Biochemist: What surface does the binder cover on our target, a cupin from Lewinellaceae?

The target sequence: MSTKVTQRGPATLIQLDPWEWIPNSCLPVIVYPGAFADDRPGMIERIKKRLHATNWGNMWVAGIYPYPHYHSNTHEALVMVEGSCTIQLGGPGGYTLEAGTGDVVLLPAGTGHSSPTESGYRVLGAYPGGRSWDLITDAADHRPPDDLPLPAHDPTGERGVMREVWQ

The starting 76-residue minibinder: QKFRWTPENIAAPKEAVRIYNRAGGDEEKLRRDFVARLGEKAYELFAELASESTPQEALYNLPEKAFEEGIRIVVR

Predicted complex (target, then binder):
Amino acid sequence: MSTKVTQRGPATLIQLDPWEWIPNSCLPVIVYPGAFADDRPGMIERIKKRLHATNWGNMWVAGIYPYPHYHSNTHEALVMVEGSCTIQLGGPGGYTLEAGTGDVVLLPAGTGHSSPTESGYRVLGAYPGGRSWDLITDAADHRPPDDLPLPAHDPTGERGVMREVWQ
Amino acid sequence: QKFRWTPENIAAPKEAVRIYNRAGGDEEKLRRDFVARLGEKAYELFAELASESTPQEALYNLPEKAFEEGIRIVVR
Repeated sequence: MSTKVTQRGPATLIQLDPWEWIPNSCLPVIVYPGAFADDRPGMIERIKKRLHATNWGNMWVAGIYPYPHYHSNTHEALVMVEGSCTIQLGGPGGYTLEAGTGDVVLLPAGTGHSSPTESGYRVLGAYPGGRSWDLITDAADHRPPDDLPLPAHDPTGERGVMREVWQ
Repeated sequence: QKFRWTPENIAAPKEAVRIYNRAGGDEEKLRRDFVARLGEKAYELFAELASESTPQEALYNLPEKAFEEGIRIVVR
């Protein structure tokens, strides 16, 4: 197995194989470096408005749990809104992503993630249609990701590649 | 003193998230199971945080809040 990293327009695509109890996805993680870069006051509220406009909701602003976890029942968008962090994708031995303010990361359902970064950053999380999410954190509770509809809109707008690459 | 995630303090937050998810929106079940597994003070902190934000933010911030209050949360 191997992580495959490719480029598609504005995006970096990261394909992850299953790891033990973390299924990951046949869909790639999509990273848009700097897609929501904005240093003006009120950045978080403007980002929320952009996400609502593309029907991504049920938002929170916090950090990324330090332990490996995934959501089986929804895709997820993470927007870096302050500072920077390391995001471990796909479980141990997967892909180590360095993310900074303005980056957008689209995680297909099933994608393992965690962060060893203890502080100095904030992340906004959002979900297609504002879906509720589960949290799978260990082998005893693991399950395959749901077969979910393709989200109608890329959270970064019409220049995004999600609808093309997640088909 | 500064809050840090450690292997020892991860268990209770993970259990809190599990309890929240299994309640499936049933508030009374959430409270009862949360209190039974993590204690009444832990639930009171979670509820306070959730009233000021979202349940997701409350679950994430609970361990640091408990640390700041000097409250030890242990899975029963």

Structural biologist: Mostly loops, including target residues N58 to Y67 and W133 to T137, which binder helices 1 and 4 lie against. Every structure and outcome here is a computed prediction, with nothing measured at the bench.

Biochemist: What does the first step, binder mutation G24K, do?

Structural biologist: Predicted affinity falls sharply. Neither residue at this loop position holds a target contact, but the binder shifts and its R18 loses a salt bridge to target D141. The loop may need glycine's backbone freedom.

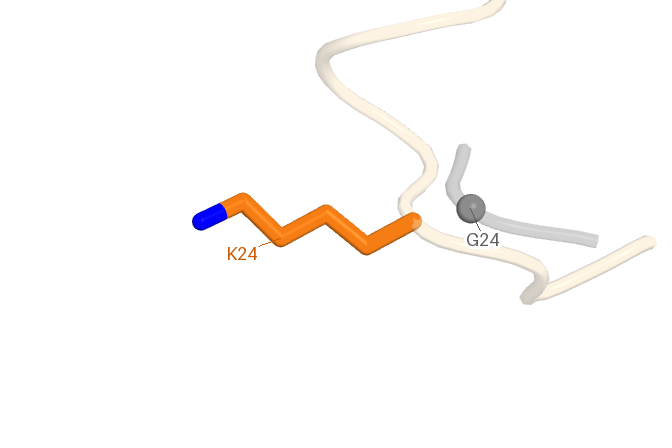
G24K, with no target residue near enough to draw; close-ups show old side chains in gray, new ones in orange and target residues in blue. Only one of the repeated predictions is pictured each time, with dashes for its possible hydrogen bonds; the description keeps to bonds found in a majority of the models.

Biochemist: And R4V?

Structural biologist: The predicted effect is strongly negative. The loop arginine forms a salt bridge with target E118, which the short, uncharged valine only grazes. Losing that pairing probably explains it.

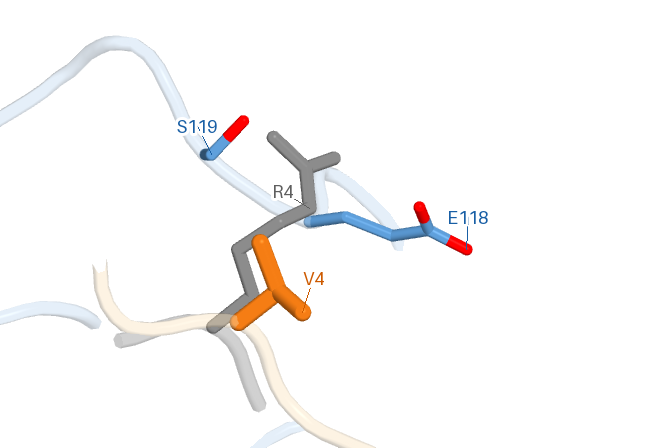
R4V near target E118 and S119, with the old binder overlaid on the new pose.

Biochemist: What about K14L, V17W and Y60V together?

Structural biologist: That design is far less likely to bind, by the model, and cannot be placed reliably. Originally, K14 meets target Y67 and T137, V17 meets target L135, and Y60 lies along target A62 to Y65. No single mutation can be blamed.

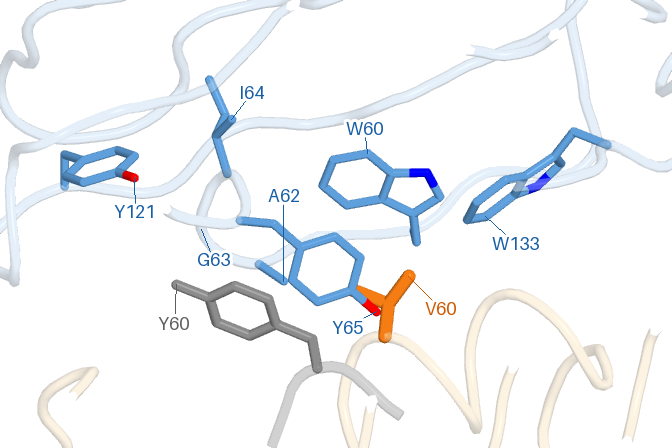
Y60V with target W60, A62 to Y65, Y121 and W133.

Biochemist: How does T54D fare?

Structural biologist: Predicted affinity falls. Either loop residue only brushes the target around M59, but binder Q56 loses its hydrogen bond to target N58. The new charge may disturb that neighboring contact.

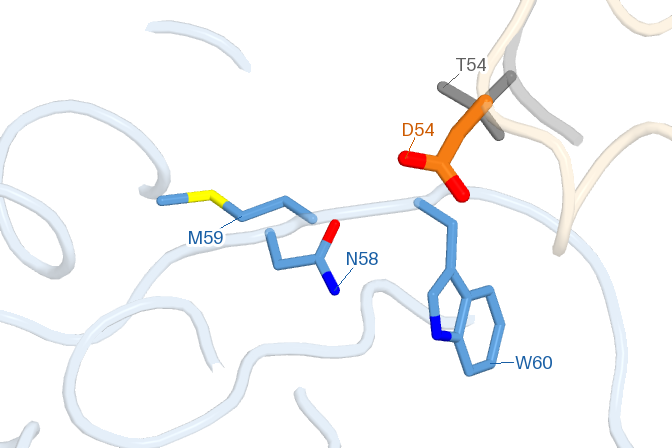
T54D beside target N58, M59 and W60.

Biochemist: And N21L, in helix 1?

Structural biologist: Predicted affinity rises, making this the working design. Asparagine rests against target D134 alone, while leucine also reaches W133 and L135, a surface that plausibly suits a nonpolar side chain. Binder R18 trades its salt bridge for a hydrogen bond to target T137.

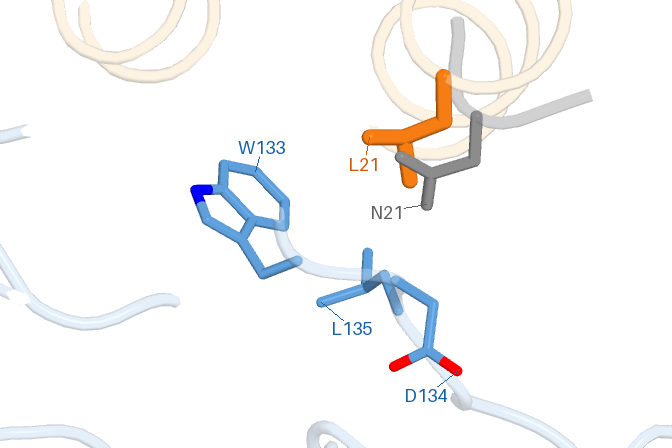
N21L beside target W133, D134 and L135.

Biochemist: What does L21A do at the same position?

Structural biologist: The predicted effect is positive, and alanine is carried forward. It still touches target W133 and D134, binder Y20 now meets that tryptophan, and binder R18 regains its salt bridge, though some other contacts go. A smaller side chain may let the helix settle better.

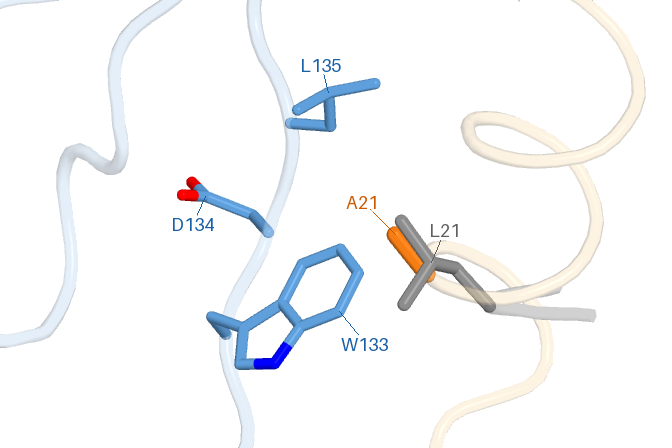
L21A beside target W133, D134 and L135.

Biochemist: What about Q56W, in helix 4?

Structural biologist: By the model, binding becomes much less likely. Tryptophan keeps contact with target W60 and W133 and adds Y65, but loses glutamine's hydrogen bond to target N58. That polar contact, or a slimmer shape, seems worth more than extra packing.

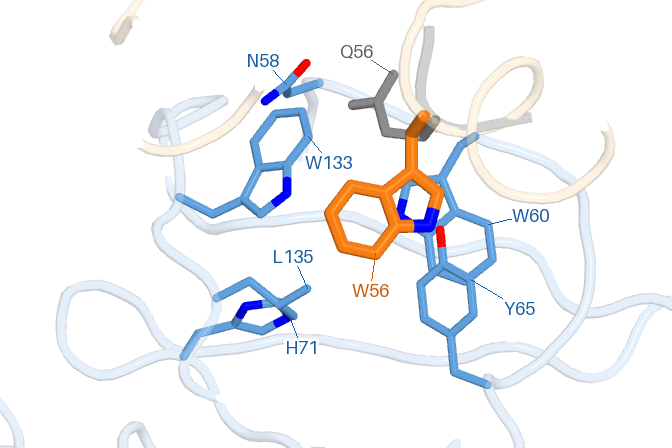
Q56W among target N58, W60, Y65 and W133.

Biochemist: And K14R, Y20R and Y60F in one step?

Structural biologist: Predicted affinity falls steeply. Binder position 14 loses target Y67, and positions 20 and 21 both lose target W133, while F60 keeps tyrosine's contacts. That casts suspicion on the arginines, though neither is isolated.

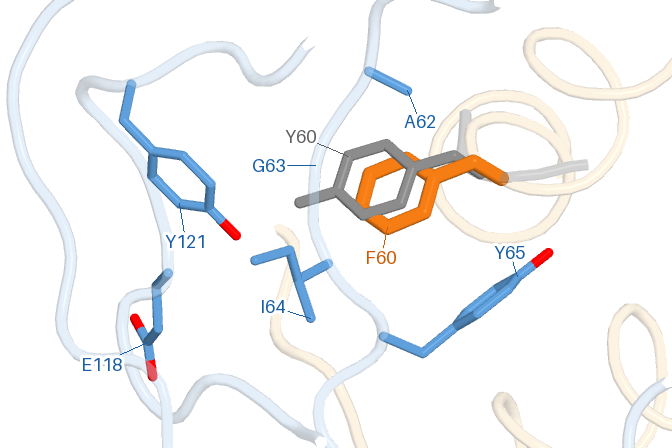
Y60F with target A62 to Y65, E118 and Y121.

Biochemist: What happens with L59W?

Structural biologist: It has a large negative predicted effect. Leucine only skims target Y65, whereas tryptophan leans on target W133, and binder V17 loses contact with both. The big ring on helix 4 may crowd out helix 1.

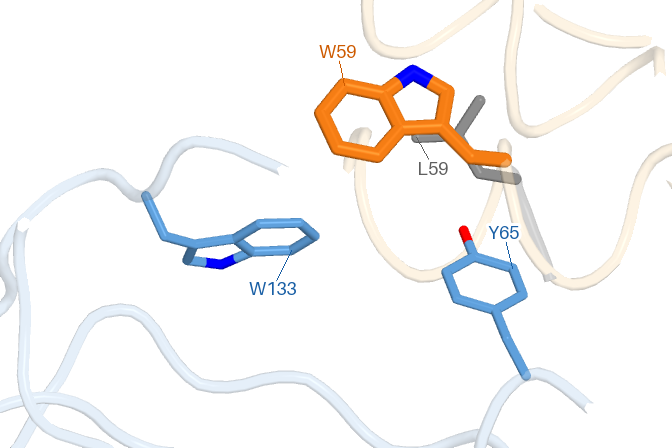
L59W near target Y65 and W133.

Biochemist: And Y60F alone?

Structural biologist: Predicted affinity is essentially unchanged, so the working design keeps tyrosine. Both rings lie along target A62 to Y65, suggesting that the hydroxyl adds little.

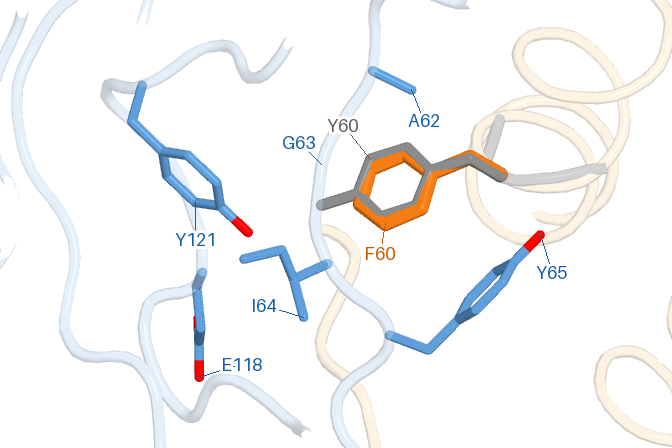
Y60F beside target A62 to Y65, E118 and Y121.

Biochemist: What about K2R?

Structural biologist: The predicted effect is about neutral, and lysine stays. The swap preserves the charge at a loop position where neither residue makes lasting contact with the target.

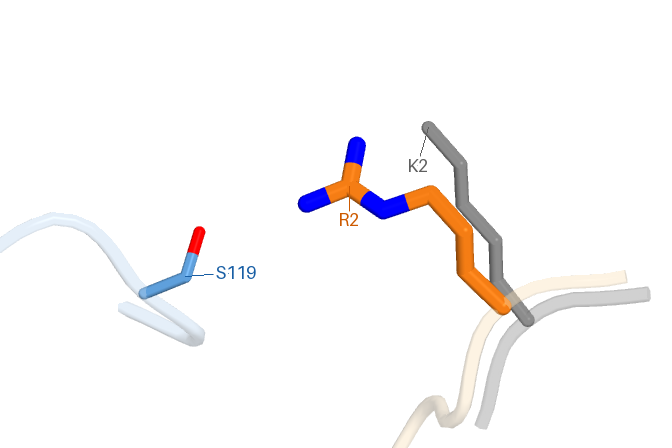
K2R near target S119.

Biochemist: How do A21N, V35I and P63Q fare together?

Structural biologist: The model makes this design far less likely to bind. The binder shifts, and its positions 20 and 21 lose target W133. Binder positions 35 and 63 have no stable target contact before or after. The earlier steps make asparagine a suspect, but the other mutations could alter the fold.

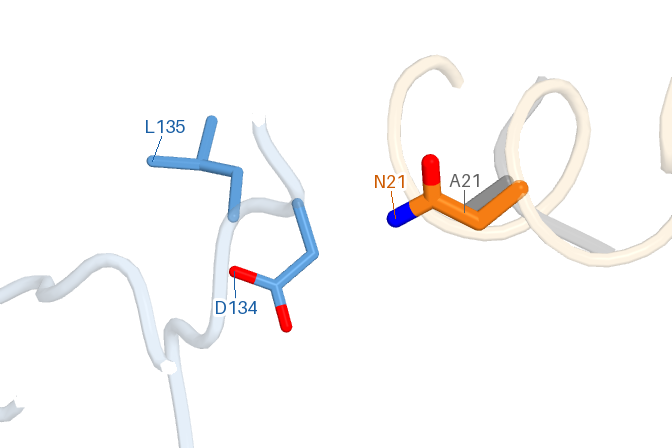
A21N near target D134 and L135, with the old binder overlaid on the new pose.

Biochemist: And P13N, V35T and Y60F?

Structural biologist: Predicted affinity rises, and all three enter the working design. Proline hardly reaches target Y67, whereas asparagine hydrogen bonds to it and rests against target Y65. Binder I10 also gains target P66 and Y67. F60 keeps the same contacts and is neutral alone, so N13 is the likeliest contributor, although T35, away from the interface, could act indirectly.

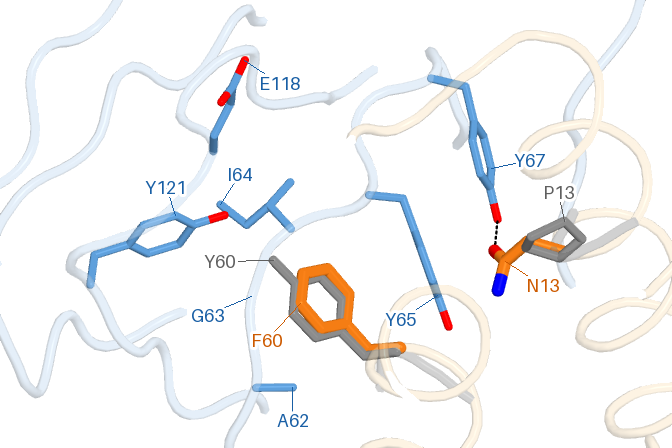
Y60F and P13N with target A62 to Y65 and Y67.

Biochemist: What about I10M, K14L and E57D?

Structural biologist: Their predicted effect is strongly negative, and the contacts don't explain why. Binder positions 10 and 14 keep their partners, while position 57 exchanges packing against target V61 for a hydrogen bond to its backbone.

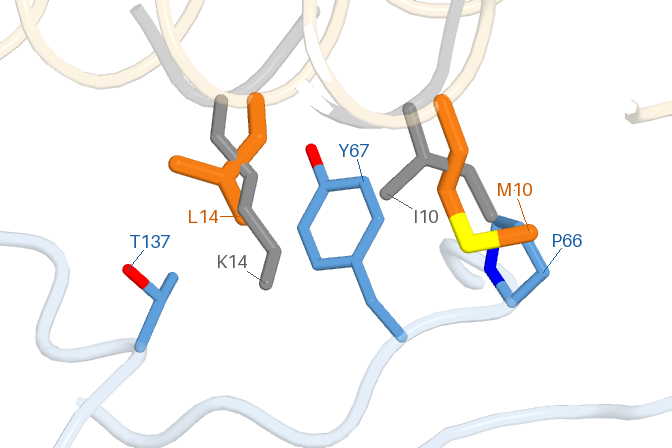
K14L and I10M with target P66, Y67 and T137.

Biochemist: And N13F, K14I and A21Y?

Structural biologist: Binding is much less likely, by the model, which finds no dependable placement. The replaced residues touch target Y65, Y67, W133 and T137. Phenylalanine cannot supply asparagine's hydrogen bond, and tyrosine may be too large for alanine's space, but these effects cannot be separated.

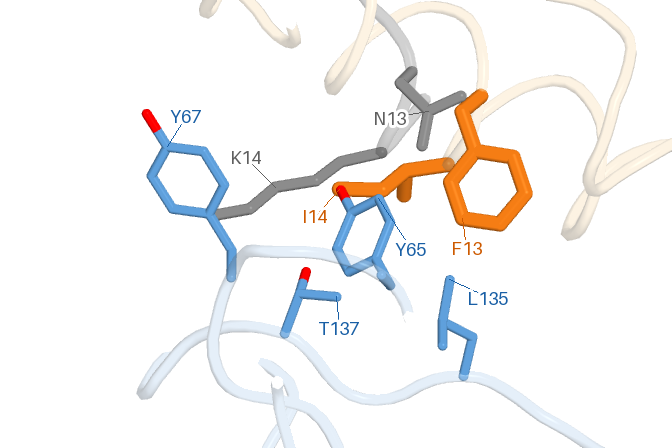
N13F and K14I with target Y65, Y67, L135 and T137.

Biochemist: What do W5Y, I10A and N13L do?

Structural biologist: Predicted affinity falls a long way. Binder Y5 keeps target P66 and adds a backbone hydrogen bond with target E118. However, A10 loses target P66 and scarcely reaches Y67, and L13 lies against target Y65 to Y67 without asparagine's hydrogen bond. Together, the losses may outweigh the gains.

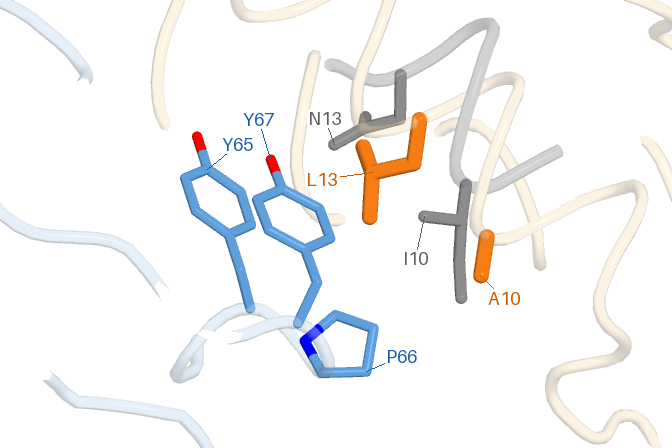
N13L and I10A with target Y65, P66 and Y67.

Biochemist: Which design comes out best overall?

Structural biologist: The one carrying P13N, N21A, V35T and Y60F. Its interface is confidently modelled, and its predicted affinity is far above that of the start.

Its sequence: QKFRWTPENIAANKEAVRIYARAGGDEEKLRRDFTARLGEKAYELFAELASESTPQEALFNLPEKAFEEGIRIVVR

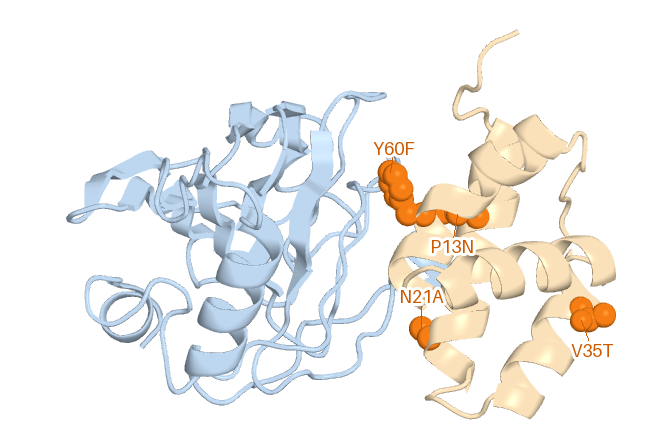
The whole final complex, with the target pale blue, the binder pale orange and side chains that differ from the start as orange spheres.

Biochemist: So what does this target want from a binder?

Structural biologist: The predictions favor two helices fitted against its aromatic loops. On helix 1, they favor a small nonpolar residue at position 21, with alanine ahead of leucine and leucine ahead of asparagine. It joins binder V17 and Y20 around target W133. They also favor nonpolar bulk at binder position 10, a hydrogen-bonding asparagine at 13 and lysine at 14, all around target Y67, though that evidence comes from combined mutations.

On helix 4, they favor glutamine at 56 for its hydrogen bond to target N58, and accept either tyrosine or phenylalanine at 60 along target A62 to Y65. In the binder's loops, they favor keeping G24 and R4, even though the arginine's salt bridge is absent from the final interface. They disfavor aspartate at binder position 54 and tryptophan at 56 or 59, where a larger ring makes new contacts while existing ones are lost.